# A minibinder for an Activator of Hsp90 ATPase homologue 1/2-like protein

The surface our binder covers is a stretch of beta strands and neighbouring loops, with exposed hydrophobic side chains flanked by charged ones. It belongs to an Activator of Hsp90 ATPase homologue 1/2-like C-terminal domain-containing protein from a Chloroflexota bacterium. All structures and effects here come from comparing computed models, not from measurement.

The target sequence: MLEQAVVIEKPVHIEQIFINATPEQVWEAITDPEFTAQFFYNGRVKSDFRPGAPLTYVDERDGSLQIEGIVVEADKPRRLVLDEKYVWAPDVAADPVHREVWEIEPLGKVCKLTVSFYEVALDCATMRSILGGIPLIVSGLKTLLETGKPLPSR

The starting binder, 66 residues long: SRRANRASLIALVLYAAANGIPQDDRSAAVTDVVRNPGTDEEKIELIQRYQARFVEQAPRLRRERQ

A model of the two together, with the target as the first chain:
């Protein structure tokens, strides 16, 4: 008979990549609007990146609000915990707040980046946006840091 | 519930930031809630106590205009 396991909160989705960059370079890229605009769907991030700070992404092309949330934890350069709501369209805006966790770990000469999502319903507009979008976001981040240029627009 | 907990925490932070509560006070409140070992209900009660504190501490805009 298996012993009852301790219940641990688990992500509903994980995206993990390896980047030829330092943790500090990855941190700066995900917290600097000049970088995020190049890999994050034209989104310029704005926050003080401290616990209790508001956080937004706005589309650099027209200033429209895309994501609104707060910083829950910020342990530079290793860990960033955000509670966010997507607001760019009525379907995602109808979904509840979710948690997004960025973890940046050195692994020999490269950096392991893990982006984890929590408390997102499996069949909702927000989850579809995450599944469709996060692979391009993390690939774009990797390309930008390794080559100095973003992925070409499509 | 945990979902209600997160929604309440976001509401607290956005209210406090919009009303001039210093970043250090907001950070202390968020850290206190996050590190609380209690139930979701106990965390919500803690958030509510911070909300009451911040409402009382919010900048006195009327005094600054006079």
């Amino acid at each position: 008979m298996l012993e009852q396991a301790v219940v641990i909160e688990k992500p509903v989705h994980i995206e993990q990549i390896f980047i030829n960059a330092t943790p500090e370079q990855v941190w700066e890229a995900i917290t600097d609007p000049e970088f995020t605009a190049q890999f994050f769907y034209n989104g310029r991030v704005k926050s003080d990146f401290r616990p209790g700070a508001p956080l937004t992404y706005v589309d650099e092309r027209d200033g429209s609000l895309q994501i609104e949330g707060i910083v829950v934890e910020a342990d530079k350069p290793r860990r960033l915990v955000l509670d966010e709501k997507y607001v760019w369209a009525p379907d995602v805006a109808a979904d509840p707040v979710h948690r997004e966790v960025w973890e940046i770990e050195p692994l020999g000469k490269v950096c392991k980046l893990t982006v984890s999502f929590y408390e997102v319903a499996l069949d909702c507009a927000t989850m579809r946006s995450i599944l469709g979008g996060i692979p391009l976001i993390v690939s774009g981040l990797k390309t930008l840091l390794e080559t100095g240029k973003p992925l070409p627009s499509r | 519930s945990r979902r209600a907990n997160r929604a309440s925490l976001i509401a607290l932070v956005l209210y406090a930031a919009a009303n001039g509560i210093p970043q250090d006070d907001r950070s202390a409140a968020v850290t206190d809630v996050v590190r609380n070992p209690g139930t979701d209900e106990e965390k919500i009660e803690l958030i509510q106590r911070y909300q009451a504190r911040f409402v009382e501490q919010a900048p006195r805009l009327r005094r600054e205009r006079q």

The binder's first helix lies across target Ile70 and reaches the acidic Glu9, Asp83 and Glu119. Its second helix runs along target Arg50, Pro51 and Gly52. Each round makes replacements in the working design, the best binder so far, and is judged against it.

## Round 1: leucine 9 to glutamate, alanine 17 to arginine

Q: How do these replacements change affinity for the target?

A: They probably lower it sharply. Binder Leu9 rests on target Ile70 and binder Ala17 on target Pro54, but the variant has no reliable placement. Both hydrophobic contacts are being offered charged side chains, which plausibly suit them poorly. The starting binder remains the working design.

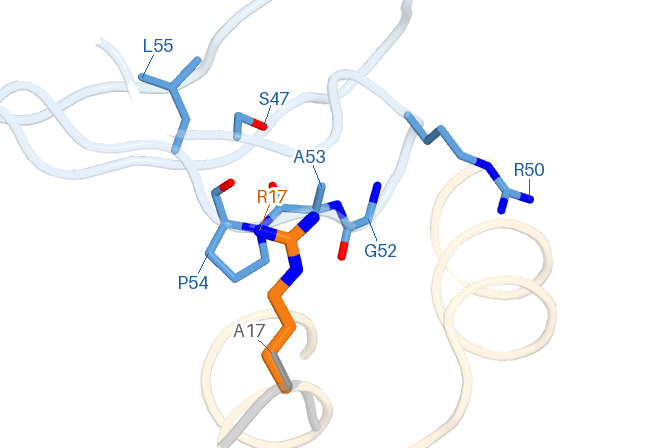
Alanine 17 to arginine, overlaid on the earlier pose near target Arg50, Ala53 and Pro54, with the old side chain gray, the new one orange and target residues blue. Only one of the repeated predictions is pictured each time, with dashes for its possible hydrogen bonds; the text counts only contacts that most of the models share.

## Round 2: leucine 14 to methionine, alanine 17 to glutamine

Q: What is this pair likely to do to binding?

A: Likely diminish it greatly. Binder Leu14 spans target Pro54 and Ile70, and Ala17 shares that proline. Methionine is more flexible than leucine, and glutamine is longer than alanine and polar. Either might disturb the fit, but no dependable complex emerges to show which. We keep neither.

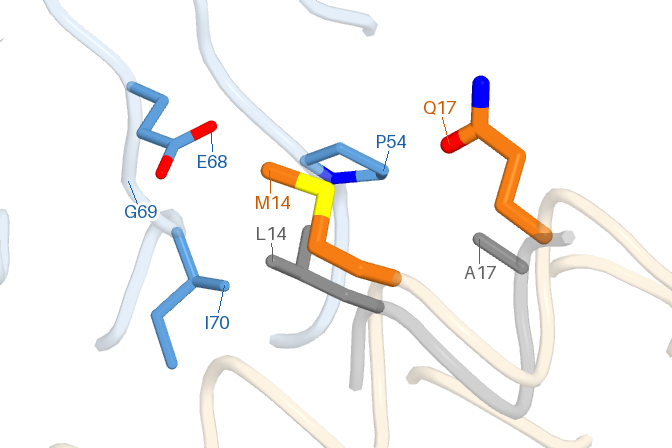
Leucine 14 to methionine and alanine 17 to glutamine, with target Pro54, Glu68 and Ile70.

## Round 3: isoleucine 10 to valine, valine 13 to alanine

Q: Does this variant retain less affinity than the working design?

A: Yes, it is predicted to retain less. The smaller side chains keep their target partners: Ile70, Asp83 and Val97 for position 10, Gly52 and Ile70 for position 13. However, binder Arg6 loses its salt bridge to target Asp83, and binder Arg26 leaves target Gly52. Trimming the hydrophobic centre may loosen the whole interface, and the pair is dropped.

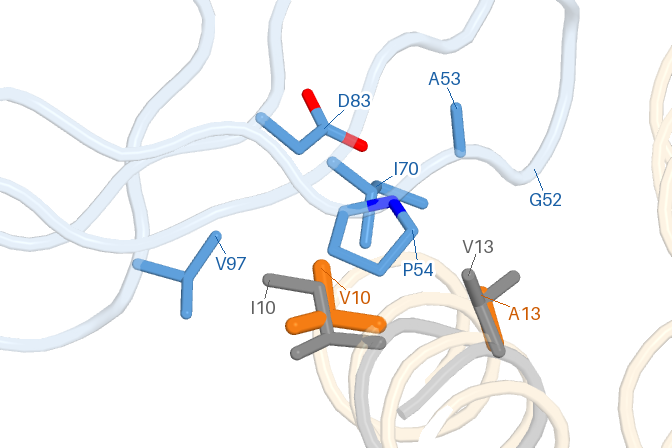
Isoleucine 10 to valine and valine 13 to alanine, with target Gly52, Ile70, Asp83 and Val97.

## Round 4: arginine 26 to isoleucine, proline 37 to serine

Q: How does this combination change affinity?

A: It probably lowers it. Binder Arg26 lies against target Gly52 and hydrogen-bonds to its backbone, while binder Pro37 sits in a loop with no lasting target contact. The variant's position is uncertain. Branched isoleucine may lack the necessary reach, though the loop change could also matter. The working design stands.

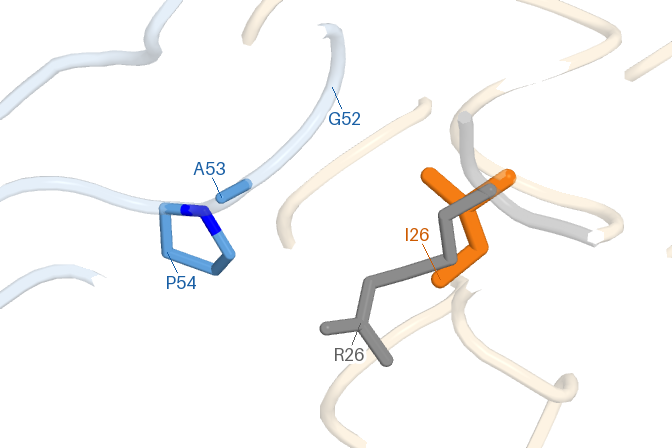
Arginine 26 to isoleucine, with target Gly52, Ala53 and Pro54.

## Round 5: alanine 17 to threonine, aspartate 24 to glycine

Q: What are these replacements likely to do to binding?

A: Likely weaken it severely, and the model finds no convincing arrangement. Glycine removes binder Asp24's salt bridge with target Arg50 and tends to destabilise helices. Threonine adds a branch where alanine meets target Pro54. Either could be responsible, and both are discarded.

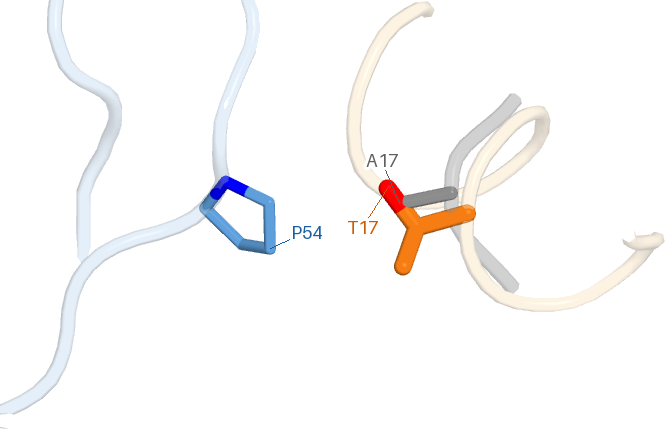
Alanine 17 to threonine, beside target Pro54.

## Round 6: glutamine 23 to methionine, arginine 26 to serine

Q: Does this variant hold less affinity than the working design?

A: Yes, less is expected. Binder Gln23 touches target Arg50 and hydrogen-bonds to the backbone of target Pro51. Methionine's side chain cannot donate that bond, and serine is probably too short to follow binder Arg26 to target Gly52. That reading is tentative, since the variant does not dock reliably. We carry nothing forward.

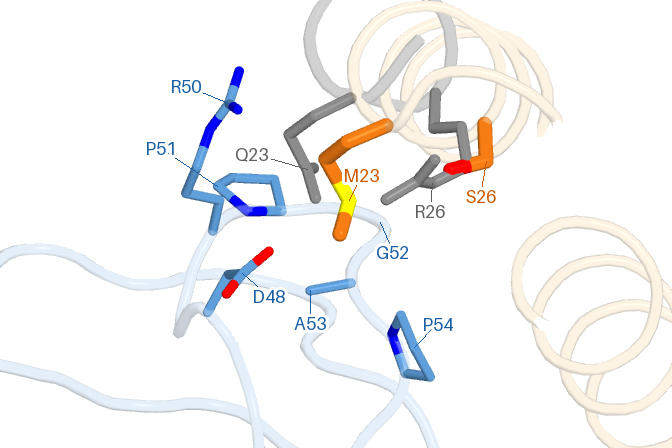
Glutamine 23 to methionine and arginine 26 to serine, with target Arg50, Pro51 and Gly52.

## Round 7: leucine 14 to phenylalanine, glutamine 23 to valine

Q: How does this pair change affinity?

A: It probably lowers it a great deal, leaving no trustworthy placement. A rigid ring may fit poorly where binder Leu14 meets target Pro54 and Ile70, and valine gives up binder Gln23's hydrogen bond to the target backbone. The working design is unchanged.

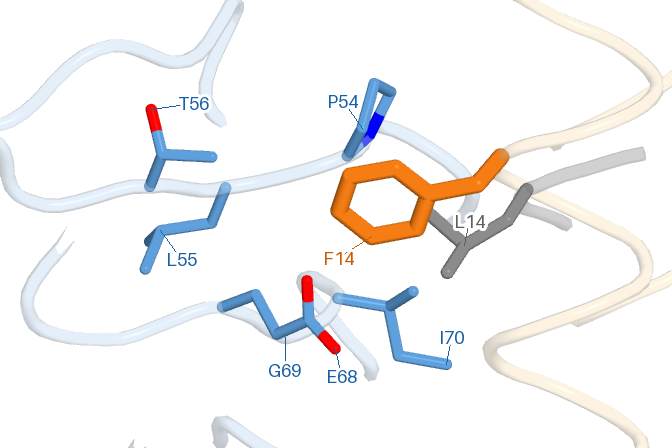
Leucine 14 to phenylalanine, with target Pro54, Glu68 and Ile70.

## Round 8: arginine 2 to tyrosine, arginine 3 to tyrosine

Q: What are the two tyrosines likely to do to binding?

A: Likely diminish it. Binder Tyr2 trades arginine's salt bridge with target Glu119 for a hydrogen bond. Binder Tyr3 keeps the contact with target Pro96 and also reaches Glu119, bonding to its backbone. Meanwhile, binder Val30 loses target Pro51 and Val72. The new contacts apparently cannot repay those losses and the removal of positive charge near an acidic patch, so the arginines stay.

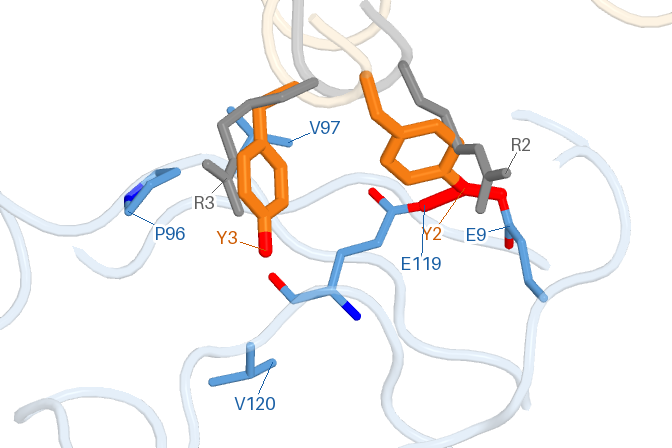
Arginines 2 and 3 to tyrosine, with target Glu9, Pro96 and Glu119.

## Round 9: valine 13 to phenylalanine, alanine 17 to serine

Q: Does this variant retain less affinity than the working design?

A: Yes, far less by prediction, with no settled binding position. Binder Val13 sits against target Gly52 and Ile70, where the helix may approach too closely for a ring. Serine is a modest change beside target Pro54, so crowding at 13 is the likelier cause, though unproven. The pair is set aside.

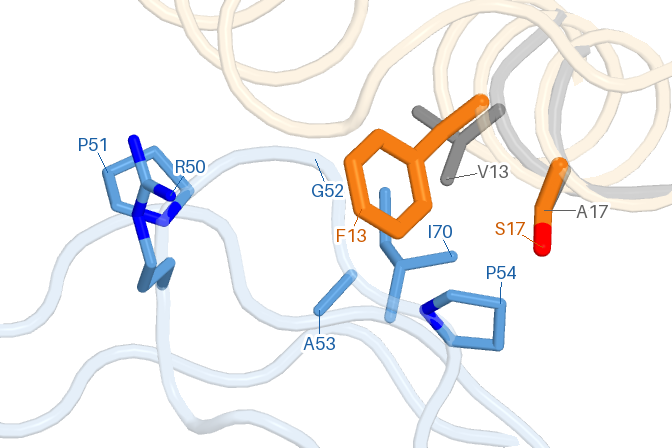
Valine 13 to phenylalanine and alanine 17 to serine, overlaid on the earlier pose near target Gly52, Pro54 and Ile70.

## Round 10: arginine 26 to valine, serine 27 to alanine

Q: How do these replacements change affinity?

A: They probably lower it steeply. Binder Arg26 and Ser27 hydrogen-bond to the backbone at target Gly52 and Pro51, respectively. Neither new side chain can do so, and the variant cannot be placed with any certainty. Losing both bonds together may unseat the second helix. We keep the working design.

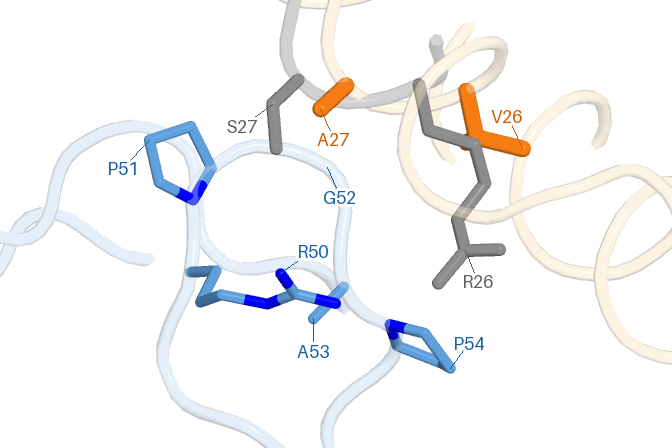
Arginine 26 to valine and serine 27 to alanine, with target Arg50, Pro51 and Gly52.

## Round 11: valine 13 to leucine, serine 27 to lysine

Q: What is this combination likely to do to binding?

A: Likely reduce it greatly, and the modelled complex is unreliable. Leucine adds bulk where binder Val13 meets target Gly52 and Ile70. Lysine replaces the short hydroxyl side chain bonded to target Pro51 and may bring positive charge near target Arg50. Both sites may simply be tight, and neither replacement stays.

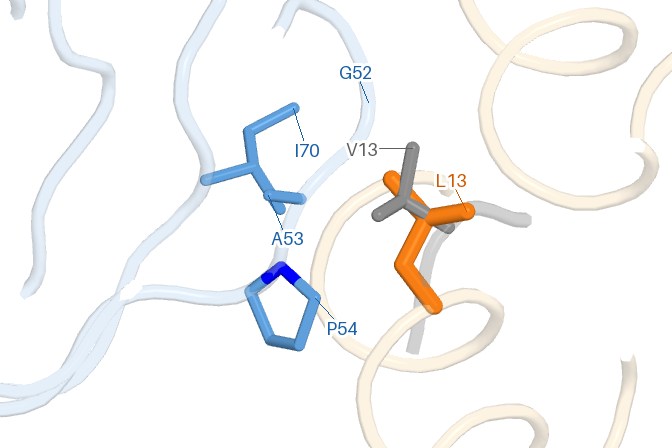
Valine 13 to leucine, with target Gly52, Pro54 and Ile70.

## Round 12: isoleucine 10 to phenylalanine, arginine 26 to methionine

Q: Does this variant retain less affinity than the working design?

A: No, it is predicted to hold much more. Binder Phe10 keeps isoleucine's contacts with target Ile70, Asp83 and Val97 and extends to Glu68 and Gly69. Binder Met26 still touches target Gly52 without the hydrogen bond, so that bond appears dispensable here.

Elsewhere, binder Arg2, Gln23 and Val34 gain target Glu9, Ala53 and Glu73, respectively. Binder Arg3 leaves target Pro96, Leu14 leaves Pro54, and Ser27 keeps only its hydrogen bond to Pro51. A broad ring covering more of the strands is an attractive explanation, but the replacements share the credit. This becomes the working design.

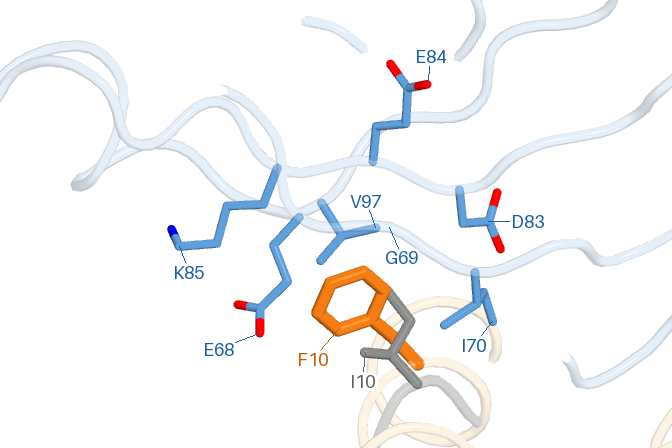
Isoleucine 10 to phenylalanine, with target Glu68, Gly69, Ile70, Asp83 and Val97.

## Round 13: arginine 2 to proline, leucine 14 to phenylalanine

Q: How does this pair change affinity?

A: It probably lowers it substantially. Binder Arg2 lies against target Glu9 and Glu119, which uncharged proline only grazes. Binder Phe14 keeps leucine's current contacts with target Glu68 and Ile70 and adds Gly69. The cost may lie in the lost arginine or an awkward ring, and the contacts do not settle which. Both replacements are dropped.

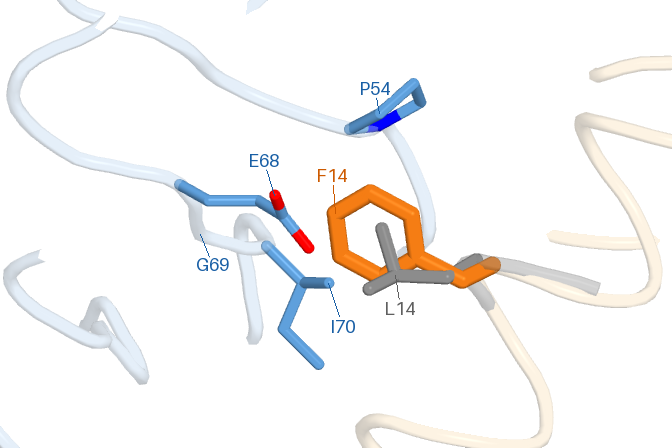
Leucine 14 to phenylalanine, with target Glu68, Gly69 and Ile70.

## Round 14: arginine 6 to tyrosine, serine 27 to tyrosine

Q: What are these tyrosines likely to do to binding?

A: Likely diminish it drastically, with no credible docking. Binder Arg6 forms salt bridges with target Glu9, Asp83 and Glu119, despite the like charge of target Arg99 nearby. Tyrosine cannot supply that charge, and at 27 it is probably too long to reproduce serine's bond to target Pro51. The working design stands.

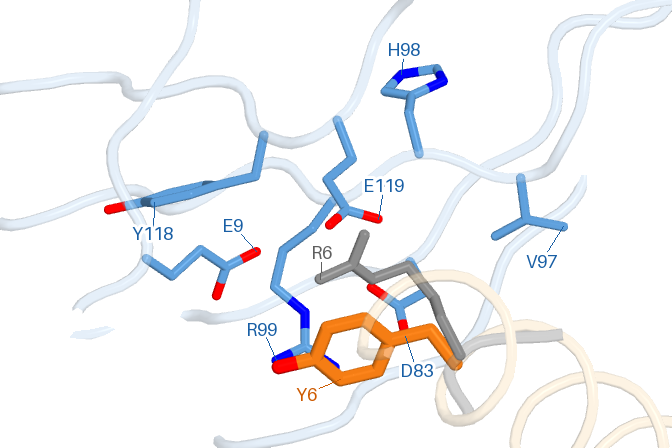
Arginine 6 to tyrosine, overlaid on the earlier pose near target Glu9, Asp83, Arg99 and Glu119.

## Round 15: arginine 6 to glycine, phenylalanine 10 to leucine

Q: Does this variant keep less affinity than the working design?

A: Yes, far less is expected, and its placement is unresolved. Glycine strips away binder Arg6's salt bridges, while leucine offers less surface than the ring lying over target Gly69, Ile70 and Val97. Neighbouring turns of the first helix plausibly lose their grip together. We keep Arg6 and Phe10.

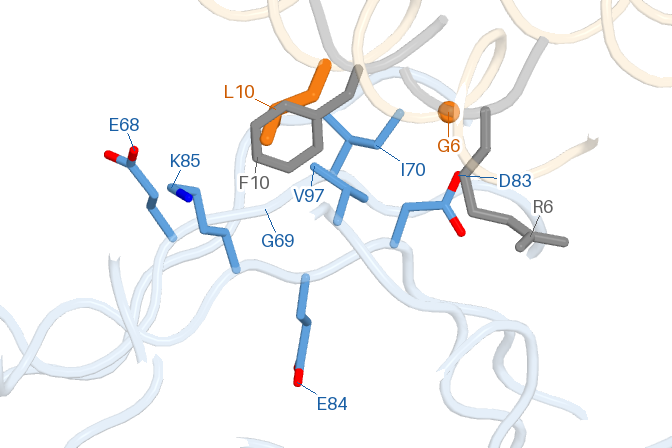
Arginine 6 to glycine and phenylalanine 10 to leucine, with target Ile70, Asp83 and Val97.

## Round 16: phenylalanine 10 to arginine, threonine 31 to arginine

Q: How do the two arginines change affinity?

A: They probably lower it sharply. Binder Arg10 reaches target Ile70 and Val97 but loses the ring's contacts with Glu68, Gly69 and Asp83, and binder Leu14 also leaves target Glu68. Binder Arg31, like threonine, merely brushes target Pro51. Despite the nearby acids, the site at 10 seems to prefer hydrophobic area to charge. Neither arginine is kept.

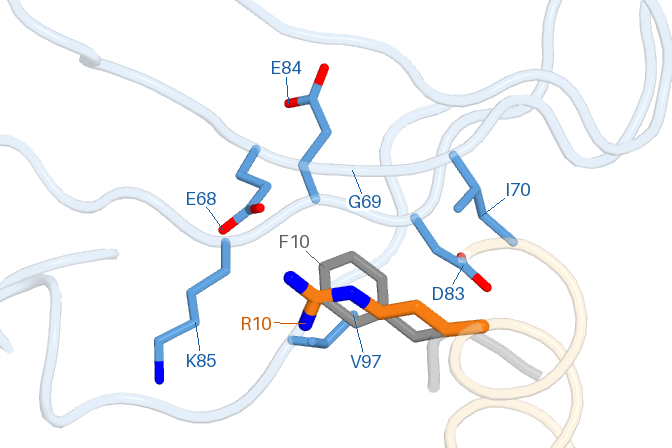
Phenylalanine 10 to arginine, with target Glu68, Ile70, Asp83 and Val97.

## Round 17: alanine 17 to serine, threonine 31 to isoleucine

Q: What is this pair likely to do to binding?

A: Likely enhance it. Binder Ser17 keeps alanine's contact with target Pro54, and binder Ile31 settles against target Pro51, which threonine hardly reaches. Binder Met26 loses target Gly52. A larger hydrophobic side chain meeting the proline ring could explain the gain, though its effect is not separated from serine's. Both replacements enter the working design.

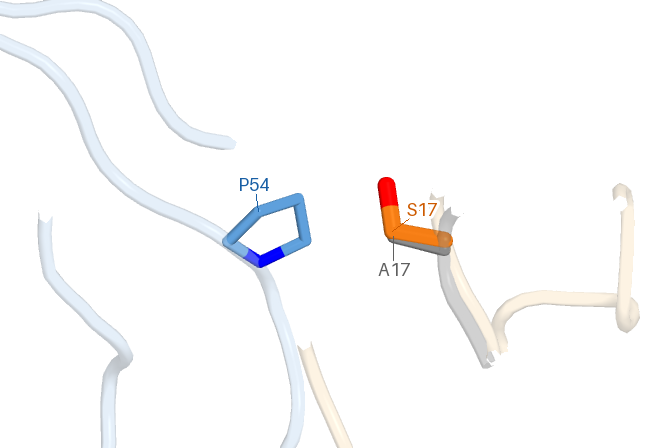
Alanine 17 to serine, beside target Pro54.

## What this target wants

The best design is the one from round 17, carrying Phe10, Ser17, Met26 and Ile31. It is predicted to bind far better than the start, and its interface is modelled with confidence.

Its sequence: SRRANRASLFALVLYASANGIPQDDMSAAVIDVVRNPGTDEEKIELIQRYQARFVEQAPRLRRERQ

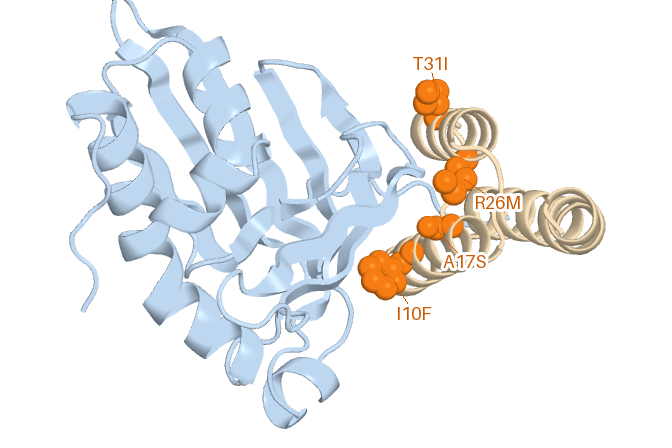
The final complex, with the target pale blue, the binder pale orange and side chains that differ from the start as orange spheres.

Because replacements come in pairs, preferences at single positions are inferences. On the binder's first helix, the predictions favor a hydrophobic centre around target Ile70. Phe10 covers that residue and the surface from Glu68 to Val97, including Asp83, Glu84 and Lys85. Val13 and Leu14 sit alongside it, and a small residue at 17 meets target Pro54. Arg2 and Arg6 face the acidic end, where Arg6 finishes with salt bridges to target Glu9 and Glu119.

On the second helix, the predictions favor Gln23 against target Arg50 and Ala53, Asp24 paired with Arg50, and Ser27 bonded to the backbone of Pro51. Hydrophobic Val30 and Ile31 cover that proline, while Val34 reaches target Glu73. Position 26 accepts methionine and ends without a steady contact.

The predictions argue against charge at binder positions 9 and 10, resizing Val13, a ring at 14, and bulk at 17 or 27. They also argue against giving up the arginines that face the target's acids or the polar side chains at 23, 24 and 27.